The target is a WXG100 family protein from Novacetimonas, annotated as a type VII secretion target. Its site is a helical surface where hydrophobic side chains lie between charged and polar ones. The binder is a 122-residue nanobody, numbered sequentially along its chain rather than by an antibody scheme. All structures and binding outcomes here are computed, not measured.

Target sequence: MTDTTQLVSALEGYITALSRNNGAMEQSFGELERSWRALSMVYHGNGAEQFATMFGGSMRKMQECSAMMNLIQHKLKERLEYLRQLDTPGGA

Starting binder: QVQLQESGGGLVQAGGSLRLSCAASGTIDNIVVRGWYRQAPGKERELVAGIYYNGVLDYADSVKGRFTISRDNAKNTVYLQMNSLKPEDTAVYYCAVRRLLIDGGLRLYDYWGQGTQVTVSS

Computed backbone of the complex, before any changes:
Amino acid sequence: MTDTTQLVSALEGYITALSRNNGAMEQSFGELERSWRALSMVYHGNGAEQFATMFGGSMRKMQECSAMMNLIQHKLKERLEYLRQLDTPGGA
Amino acid sequence: QVQLQESGGGLVQAGGSLRLSCAASGTIDNIVVRGWYRQAPGKERELVAGIYYNGVLDYADSVKGRFTISRDNAKNTVYLQMNSLKPEDTAVYYCAVRRLLIDGGLRLYDYWGQGTQVTVSS
């Protein structure tokens, strides 16, 4: 019982931090994408096309990372709910 | 193990439309992204459209405004509505999912359908 209570408290704290950092990361990616669009309006030529390809690939990887972190957050919330039910007499 | 069943391919005239479907079964949790890729003869397989876990949509520039990806979570199915088709869209279209395995570390596993031919004639 005591060990589960410590785990629940630590997990709650971690999930809170994860949620905040996921949100901040998503916001930063949006800002970077908007800055890229502004640059792409004035940056042209063969070198710019190669960079655009590399940037597009990088943004796709960043979006995948964001999706993965959101998935991990969801799984941890499910684990937290399971653990809370083990600590609650009579369930709920 | 994810099993993917594709349908909806075929032959169509330029300017026409097709709707591809991909039903998923098996172990379908932990899906990071699902969507459609295509491979024309002599070319690399390329992303056409995808839906990420958090609902964000991603389209190749060449299909934006013409193709729409959507999903029906109750049927575990994703769709690709292809409008204003061009001969350049001729390819084998593959349904794909990328699954995250959390046990034993974070690993990505890709599952592919068998592919369906889309041929757009002029």

Each mutant is built on the best design so far and compared with it, and every change is in the binder.

The first mutant is N30F/L100W/I102Y. In the binder's CDR1 loop, Asn30 hydrogen-bonds to target Lys75; in CDR3, Leu100 rests against target Leu71 and Ile72, and Ile102 against Lys75. What these changes do to predicted binding is weaken it greatly. No reliable pose emerges, perhaps because three new aromatic rings crowd one end of the site.

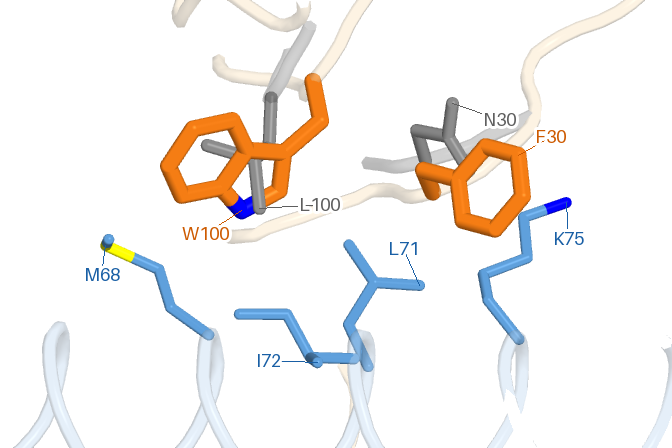
L100W and N30F on the earlier pose near target Met68, Leu71, Ile72 and Lys75, with old side chains gray, new ones orange and target residues blue. In every panel, a dashed line is a polar contact in that particular model; the text follows the consensus of the predictions, so the two can differ.

In V32L/R34M/Y53F, binder Val32 touches target Met68, Arg34 has no steady partner, and Tyr53 in CDR2 lies along target Asn70, Leu71 and His74. If the binder takes on these changes, its engagement is expected to be impaired. Phe53 keeps the same neighbors and Leu32 adds target Glu64 and Ala67, but binder Tyr52 loses Gln63 and Leu100 loses Ile72. The longer leucine may displace the surrounding loops.

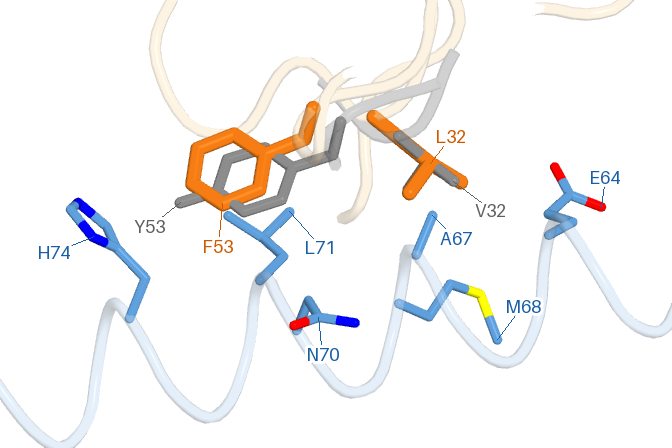
Y53F and V32L near target Glu64, Ala67, Met68, Asn70, Leu71 and His74.

N54T replaces a CDR2 asparagine that hydrogen-bonds to target Gln63 and touches Ala67 and Asn70. The prediction is an improvement on the best design so far, and N54T is carried forward. Thr54 gives up the hydrogen bond and sits against target Ser66, Ala67 and Asn70, while binder Tyr53 gains Ala67 and Leu100 loosens from Leu71. A compact, branched side chain probably fits this stretch of small residues more snugly.

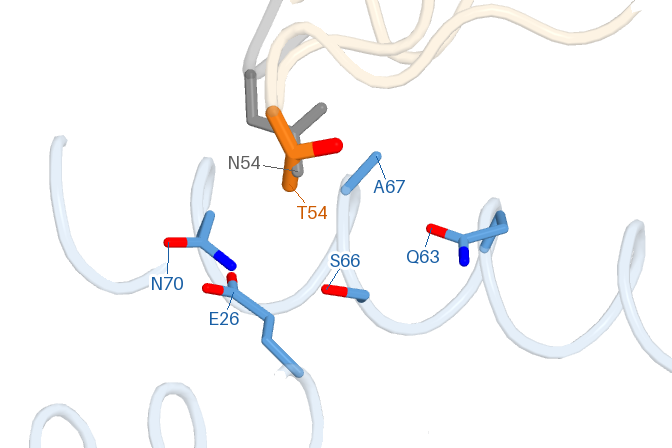
N54T near target Gln63, Ser66, Ala67 and Asn70.

N30F/L100W alters two binder residues that now only graze the target, Asn30 at Leu71 and Lys75, and Leu100 at Met68, Leu71 and Ile72. This variant shows poorer predicted binding. The pose shifts: Phe30 meets target Asn70, Leu71 and His74, and Trp100 hydrogen-bonds to the Glu64 backbone. Binder Tyr53 gains a hydrogen bond to target Glu26, but Val32 leaves Met68 and Tyr52 leaves Glu64 and Ala67. The new contacts apparently do not repay those losses.

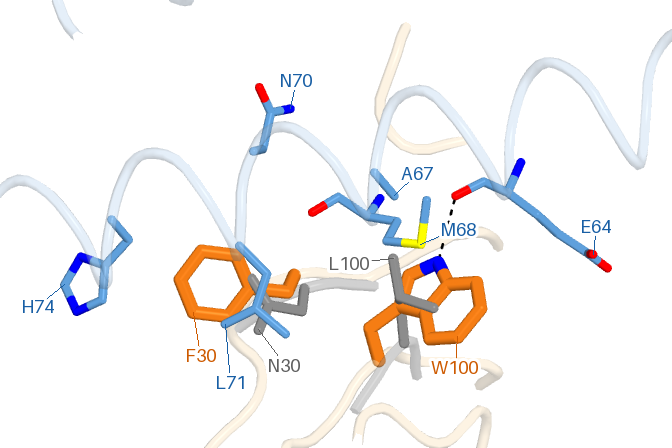
L100W and N30F, with the old binder laid onto the new pose, near target Glu64, Ala67, Met68, Asn70, Leu71 and His74.

N30F/L100W/I102Y is now tried with Thr54 present, where binder Asn30, Leu100 and Ile102 all meet the target lightly between Met68 and Lys75. Here predicted binding suffers badly. Again no dependable pose forms, suggesting that light contact need not mean room for rings.

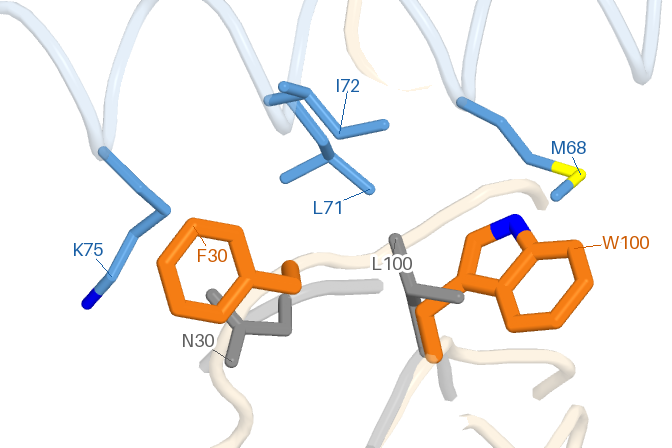
L100W and N30F on the earlier pose near target Met68, Leu71, Ile72 and Lys75.

In Y52F/T54Q/L100Q, binder Tyr52 covers target Gln63, Glu64 and Ala67, Thr54 adjoins Ser66, Ala67 and Asn70, and Leu100 brushes the hydrophobic patch of Met68, Leu71 and Ile72. The modelled effect is to weaken binding sharply. The binder cannot be placed reliably. A polar amide may suit that patch poorly, though the lost hydroxyl at 52 or added length at 54 could also matter.

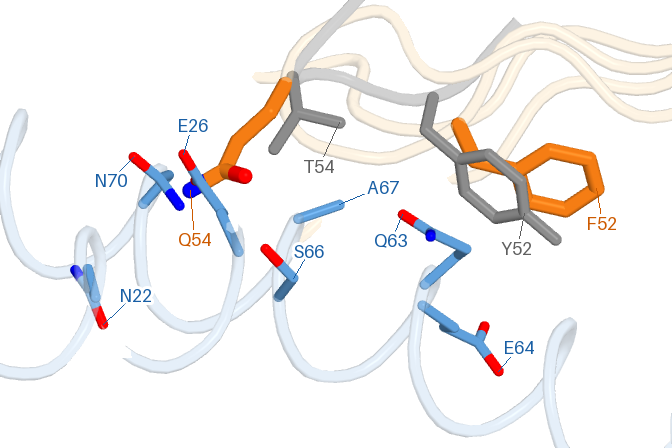
T54Q and Y52F on the earlier pose near target Gln63, Glu64, Ser66, Ala67 and Asn70.

Y53N/D58E changes binder Tyr53, which touches target Ala67, Asn70 and Leu71, and Asp58, which forms a salt bridge with target Arg60. With these changes, engagement is predicted to be impaired. Glu58 keeps the bridge, and Asn53 hydrogen-bonds to the backbone of target Ala67 but loses Asn70. Although CDR3 gains contacts, a small amide probably cannot replace the ring's broad surface.

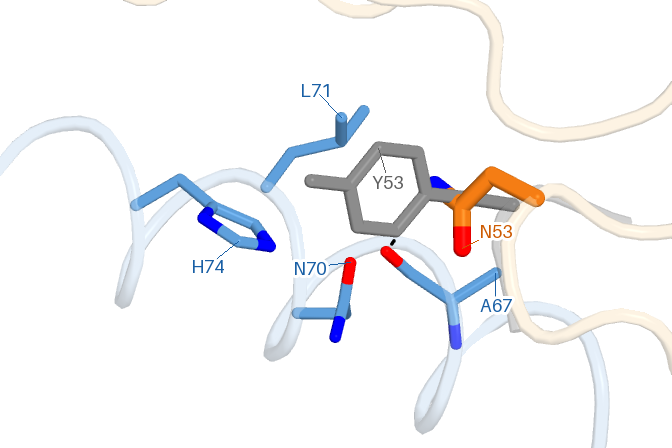
Y53N near target Ala67, Asn70, Leu71 and His74.

Y53I/R98P/L100Y replaces the same binder tyrosine, the lightly engaged Leu100, and Arg98, which forms a salt bridge with target Glu64. The computed result is a large regression from the best design so far. No pose is trustworthy. Proline cannot keep the bridge and may distort CDR3, but its effect cannot be separated from the others.

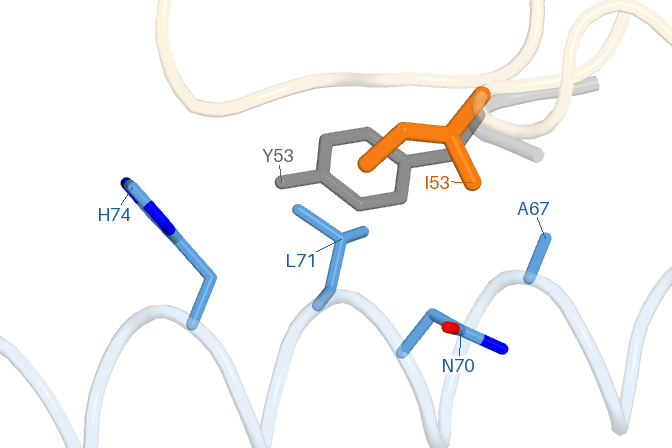
Y53I on the earlier pose near target Ala67, Asn70, Leu71 and His74.

Y53F/L100I removes the hydroxyl from binder Tyr53, beside target Ala67, Asn70 and Leu71, and moves the branch point of Leu100 at the hydrophobic patch. The variant shows much poorer predicted binding. In a shifted pose, Phe53 meets target Ser66 and Ala67, Ile100 meets Ala67 and Met68, and neither reaches Leu71. Binder Val32 again loses Met68, and Tyr52 loses Glu64 and Ala67. Even conservative changes seem able to move the binder off its seat.

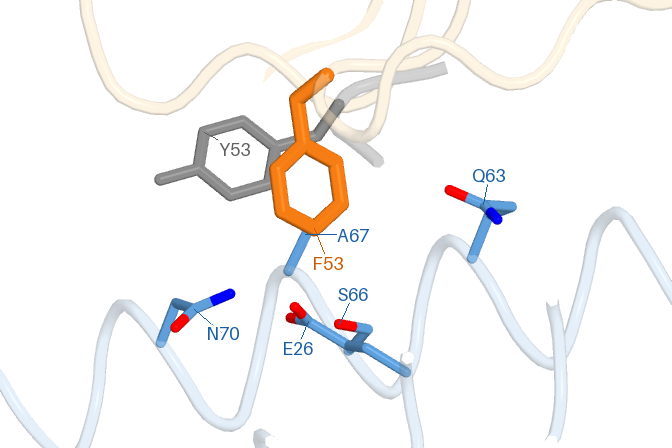
Y53F, with the old binder laid onto the new pose, near target Glu26, Gln63, Ser66, Ala67 and Asn70.

L100W alone enlarges the binder leucine that skims target Met68, Leu71 and Ile72. On this single change, predicted binding suffers severely. No credible pose remains. The rigid indole probably fits the patch poorly, which may help explain the earlier mutants containing it.

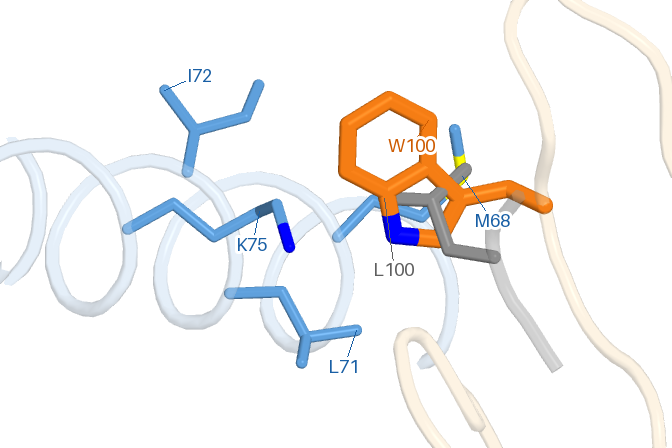
L100W near target Met68, Leu71, Ile72 and Lys75.

V33A/L100W/I102Y changes that leucine along with binder Val33, which has no steady contact, and Ile102, which grazes target Lys75. What the combination does to predicted binding is weaken it greatly. Trp100 does settle against target Met68, Leu71 and Ile72, and binder Asn30 regains its hydrogen bond to Lys75, while Ala33 and Tyr102 make no lasting contact. These contacts do not explain the loss.

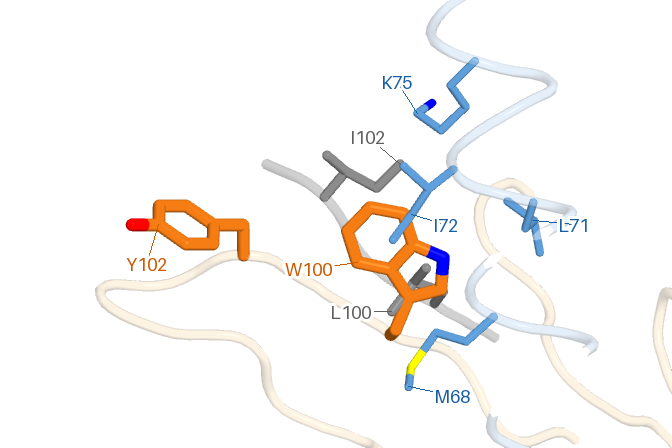
L100W and I102Y near target Met68, Leu71, Ile72 and Lys75.

Y52L/Y53W/L108M replaces both CDR2 tyrosines, which together span target Gln63 to Leu71, and binder Leu108, which touches target Met68. If the binder takes on all three, its engagement is expected to be badly impaired. Leu52 and Met108 keep their partners, Trp53 trades target Ala67 for His74, and binder Val56 loses Gln63. Such modest differences leave the size of the drop unexplained.

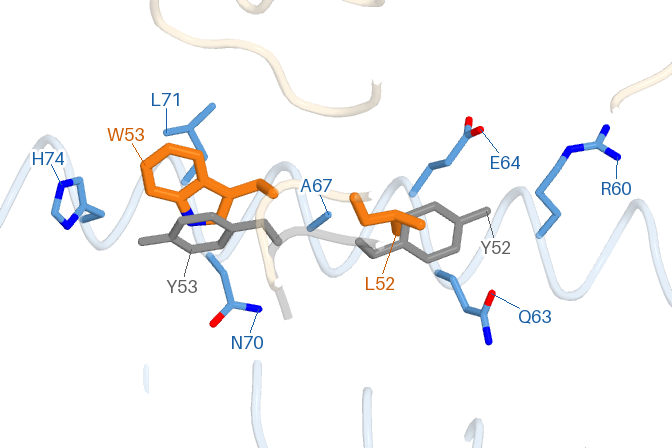
Y53W and Y52L near target Gln63, Glu64, Ala67, Asn70, Leu71 and His74.

N30Q/Y53A lengthens binder Asn30, loosely adjoining target Leu71 and Lys75, and removes the Tyr53 ring from Ala67, Asn70 and Leu71. The prediction is a regression from the best design so far. Gln30 remains loose and Ala53 loses target Asn70. Binder Asp103 gains a salt bridge to target Lys75 and Ile102 reaches Leu71 and Ile72, apparently too little to offset the missing ring.

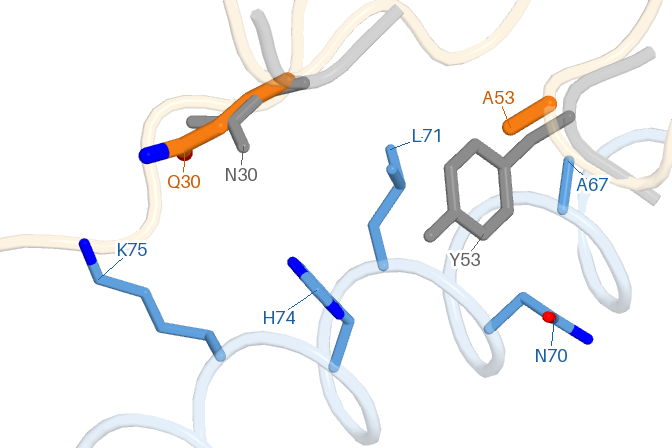
Y53A and N30Q near target Ala67, Asn70, Leu71, His74 and Lys75.

In I28T/V33T/I102Y, binder Ile28 and Val33 have no steady partners, and Ile102 only brushes target Lys75. This variant shows better predicted binding, and all three changes are carried forward. Thr33 lightly meets target Glu64, while Thr28 and Tyr102 make no lasting contact. Elsewhere, binder Asn30 hydrogen-bonds to target Lys75, Val32 gains Ala67 and Leu100 closes on Leu71. The benefit may come indirectly through loop positioning, and no single change can be credited.

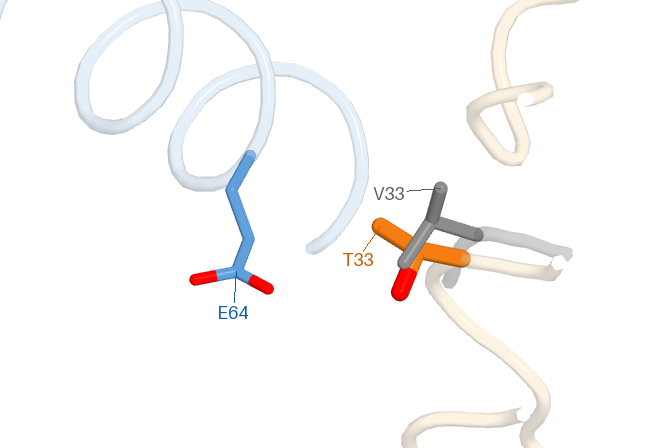
V33T near target Glu64.

V32Y/L100V/L108Y changes binder Val32, Leu100 and Leu108, which all touch target Met68. In the model, binding suffers greatly. No reliable pose is found. Two added rings may crowd the methionine, while the shorter valine may fall short of the patch.

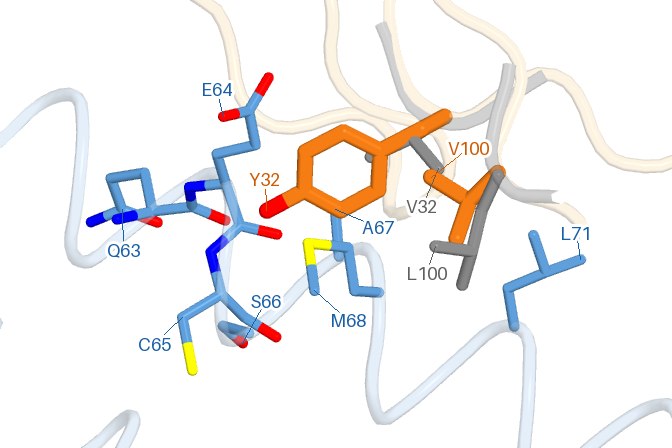
V32Y and L100V on the earlier pose near target Glu64, Ala67, Met68 and Leu71.

In N30L/Y52N/R98H, binder Asn30 hydrogen-bonds to target Lys75, Tyr52 now hydrogen-bonds to the backbone of target Arg60, and Arg98 pairs with target Glu64. The predicted effect is to weaken binding steeply. The binder has no convincing placement. Leucine cannot hydrogen-bond through its side chain, asparagine lacks tyrosine's reach, and histidine is short and mostly uncharged, so several polar links are probably lost together.

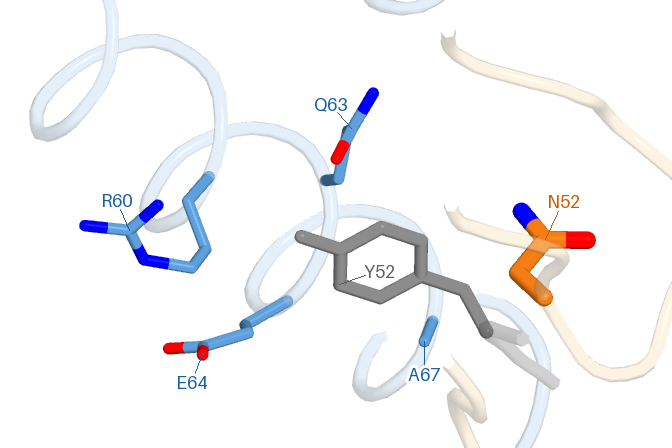
Y52N near target Arg60, Gln63, Glu64 and Ala67.

V32I/T33Q/Y53F alters binder Val32 at target Ala67 and Met68, Thr33 near Glu64, and Tyr53 at Ala67, Asn70 and Leu71. With these changes, engagement is expected to be severely impaired. Ile32 touches target Glu64, Met68 and Leu71, Gln33 has no steady partner, and Phe53 exchanges Ala67 for His74. Extra bulk at 32 may hold the binder away from Ala67, though the contacts hardly explain so large a loss.

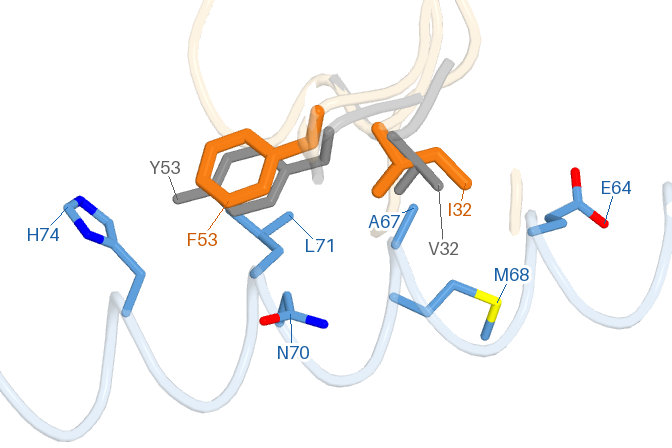
Y53F and V32I near target Glu64, Ala67, Met68, Asn70, Leu71 and His74.

N30W/L100M replaces binder Asn30, hydrogen-bonded to target Lys75, and Leu100, resting on Met68, Leu71 and Ile72. The computed result is an improvement on the best design so far, and both changes are carried forward. Trp30 covers target Leu71, Ile72 and Lys75, and Met100 touches Met68 and Ile72. Binder Asp29 gains a salt bridge to Lys75 and Leu106 reaches Met68, although Leu47 loses Arg60. Flexible methionine may make room for the indole to cover the patch, but neither change is tested alone.

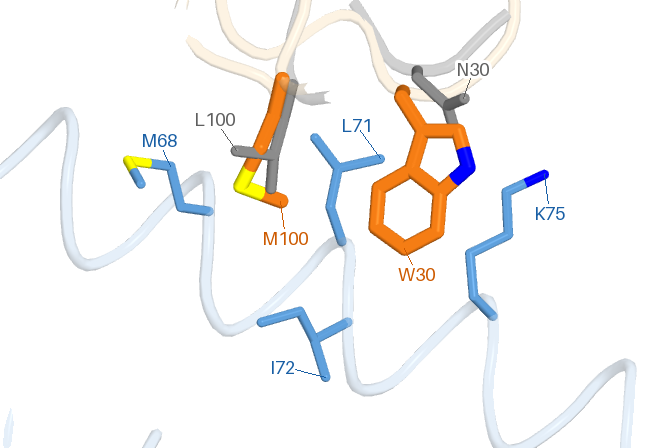
L100M and N30W near target Met68, Leu71, Ile72 and Lys75.

D29L/L106H changes binder Asp29, paired with target Lys75, and Leu106, which touches target Met68. The variant shows far poorer predicted binding. No dependable pose survives, plausibly because it removes a charge partner and puts a polar ring beside a hydrophobic residue.

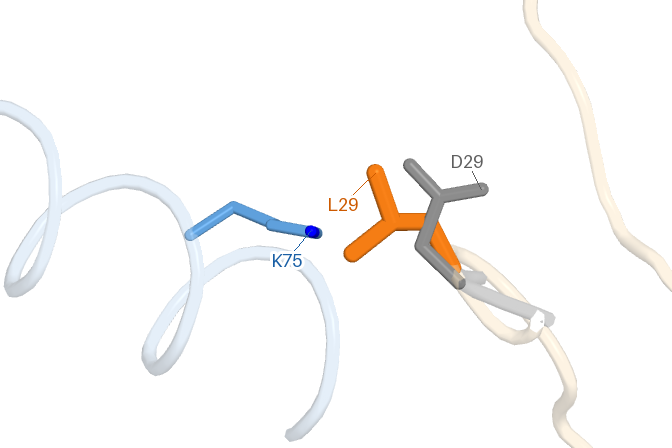
D29L on the earlier pose near target Lys75.

The best design overall carries I28T/N30W/V33T/N54T/L100M/I102Y. It is predicted to bind far better than the start, with a confidently modelled interface.

Final binder: QVQLQESGGGLVQAGGSLRLSCAASGTTDWIVTRGWYRQAPGKERELVAGIYYTGVLDYADSVKGRFTISRDNAKNTVYLQMNSLKPEDTAVYYCAVRRMLYDGGLRLYDYWGQGTQVTVSS

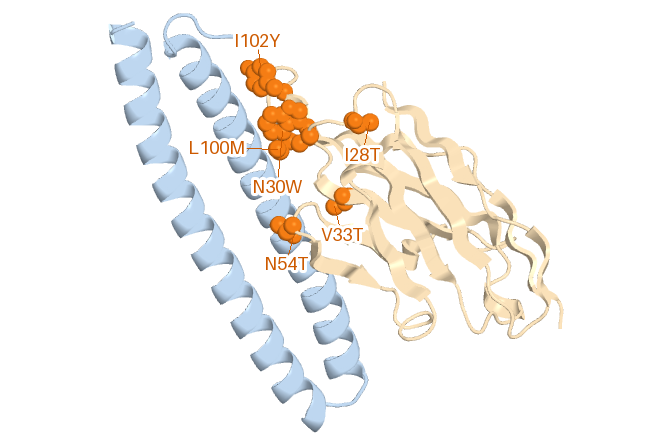
The whole final complex, with the target pale blue, the binder pale orange and side chains that differ from the start as orange spheres.

The predictions favor a binder that covers the target's hydrophobic Met68, Leu71 and Ile72 and complements the charges around them. Binder Val32, Met100, Leu106 and Leu108 surround Met68 with nonaromatic, hydrophobic side chains, and Trp30 supplies a broad ring over Leu71 and Ile72. Binder Asp58, Arg98 and Asp29 pair with target Arg60, Glu64 and Lys75, respectively. In CDR2, the favored arrangement is compact threonine at 54 beside target Ala67, with tyrosines at 52 and 53 lying along the helix.

The clearest thing to avoid is tryptophan at binder position 100, which lowers predicted binding alone and in every combination tried. Mutants that enlarge binder Val32, replace either tyrosine or remove a salt bridge also fare worse, although each carries other changes, so those cautions are less certain.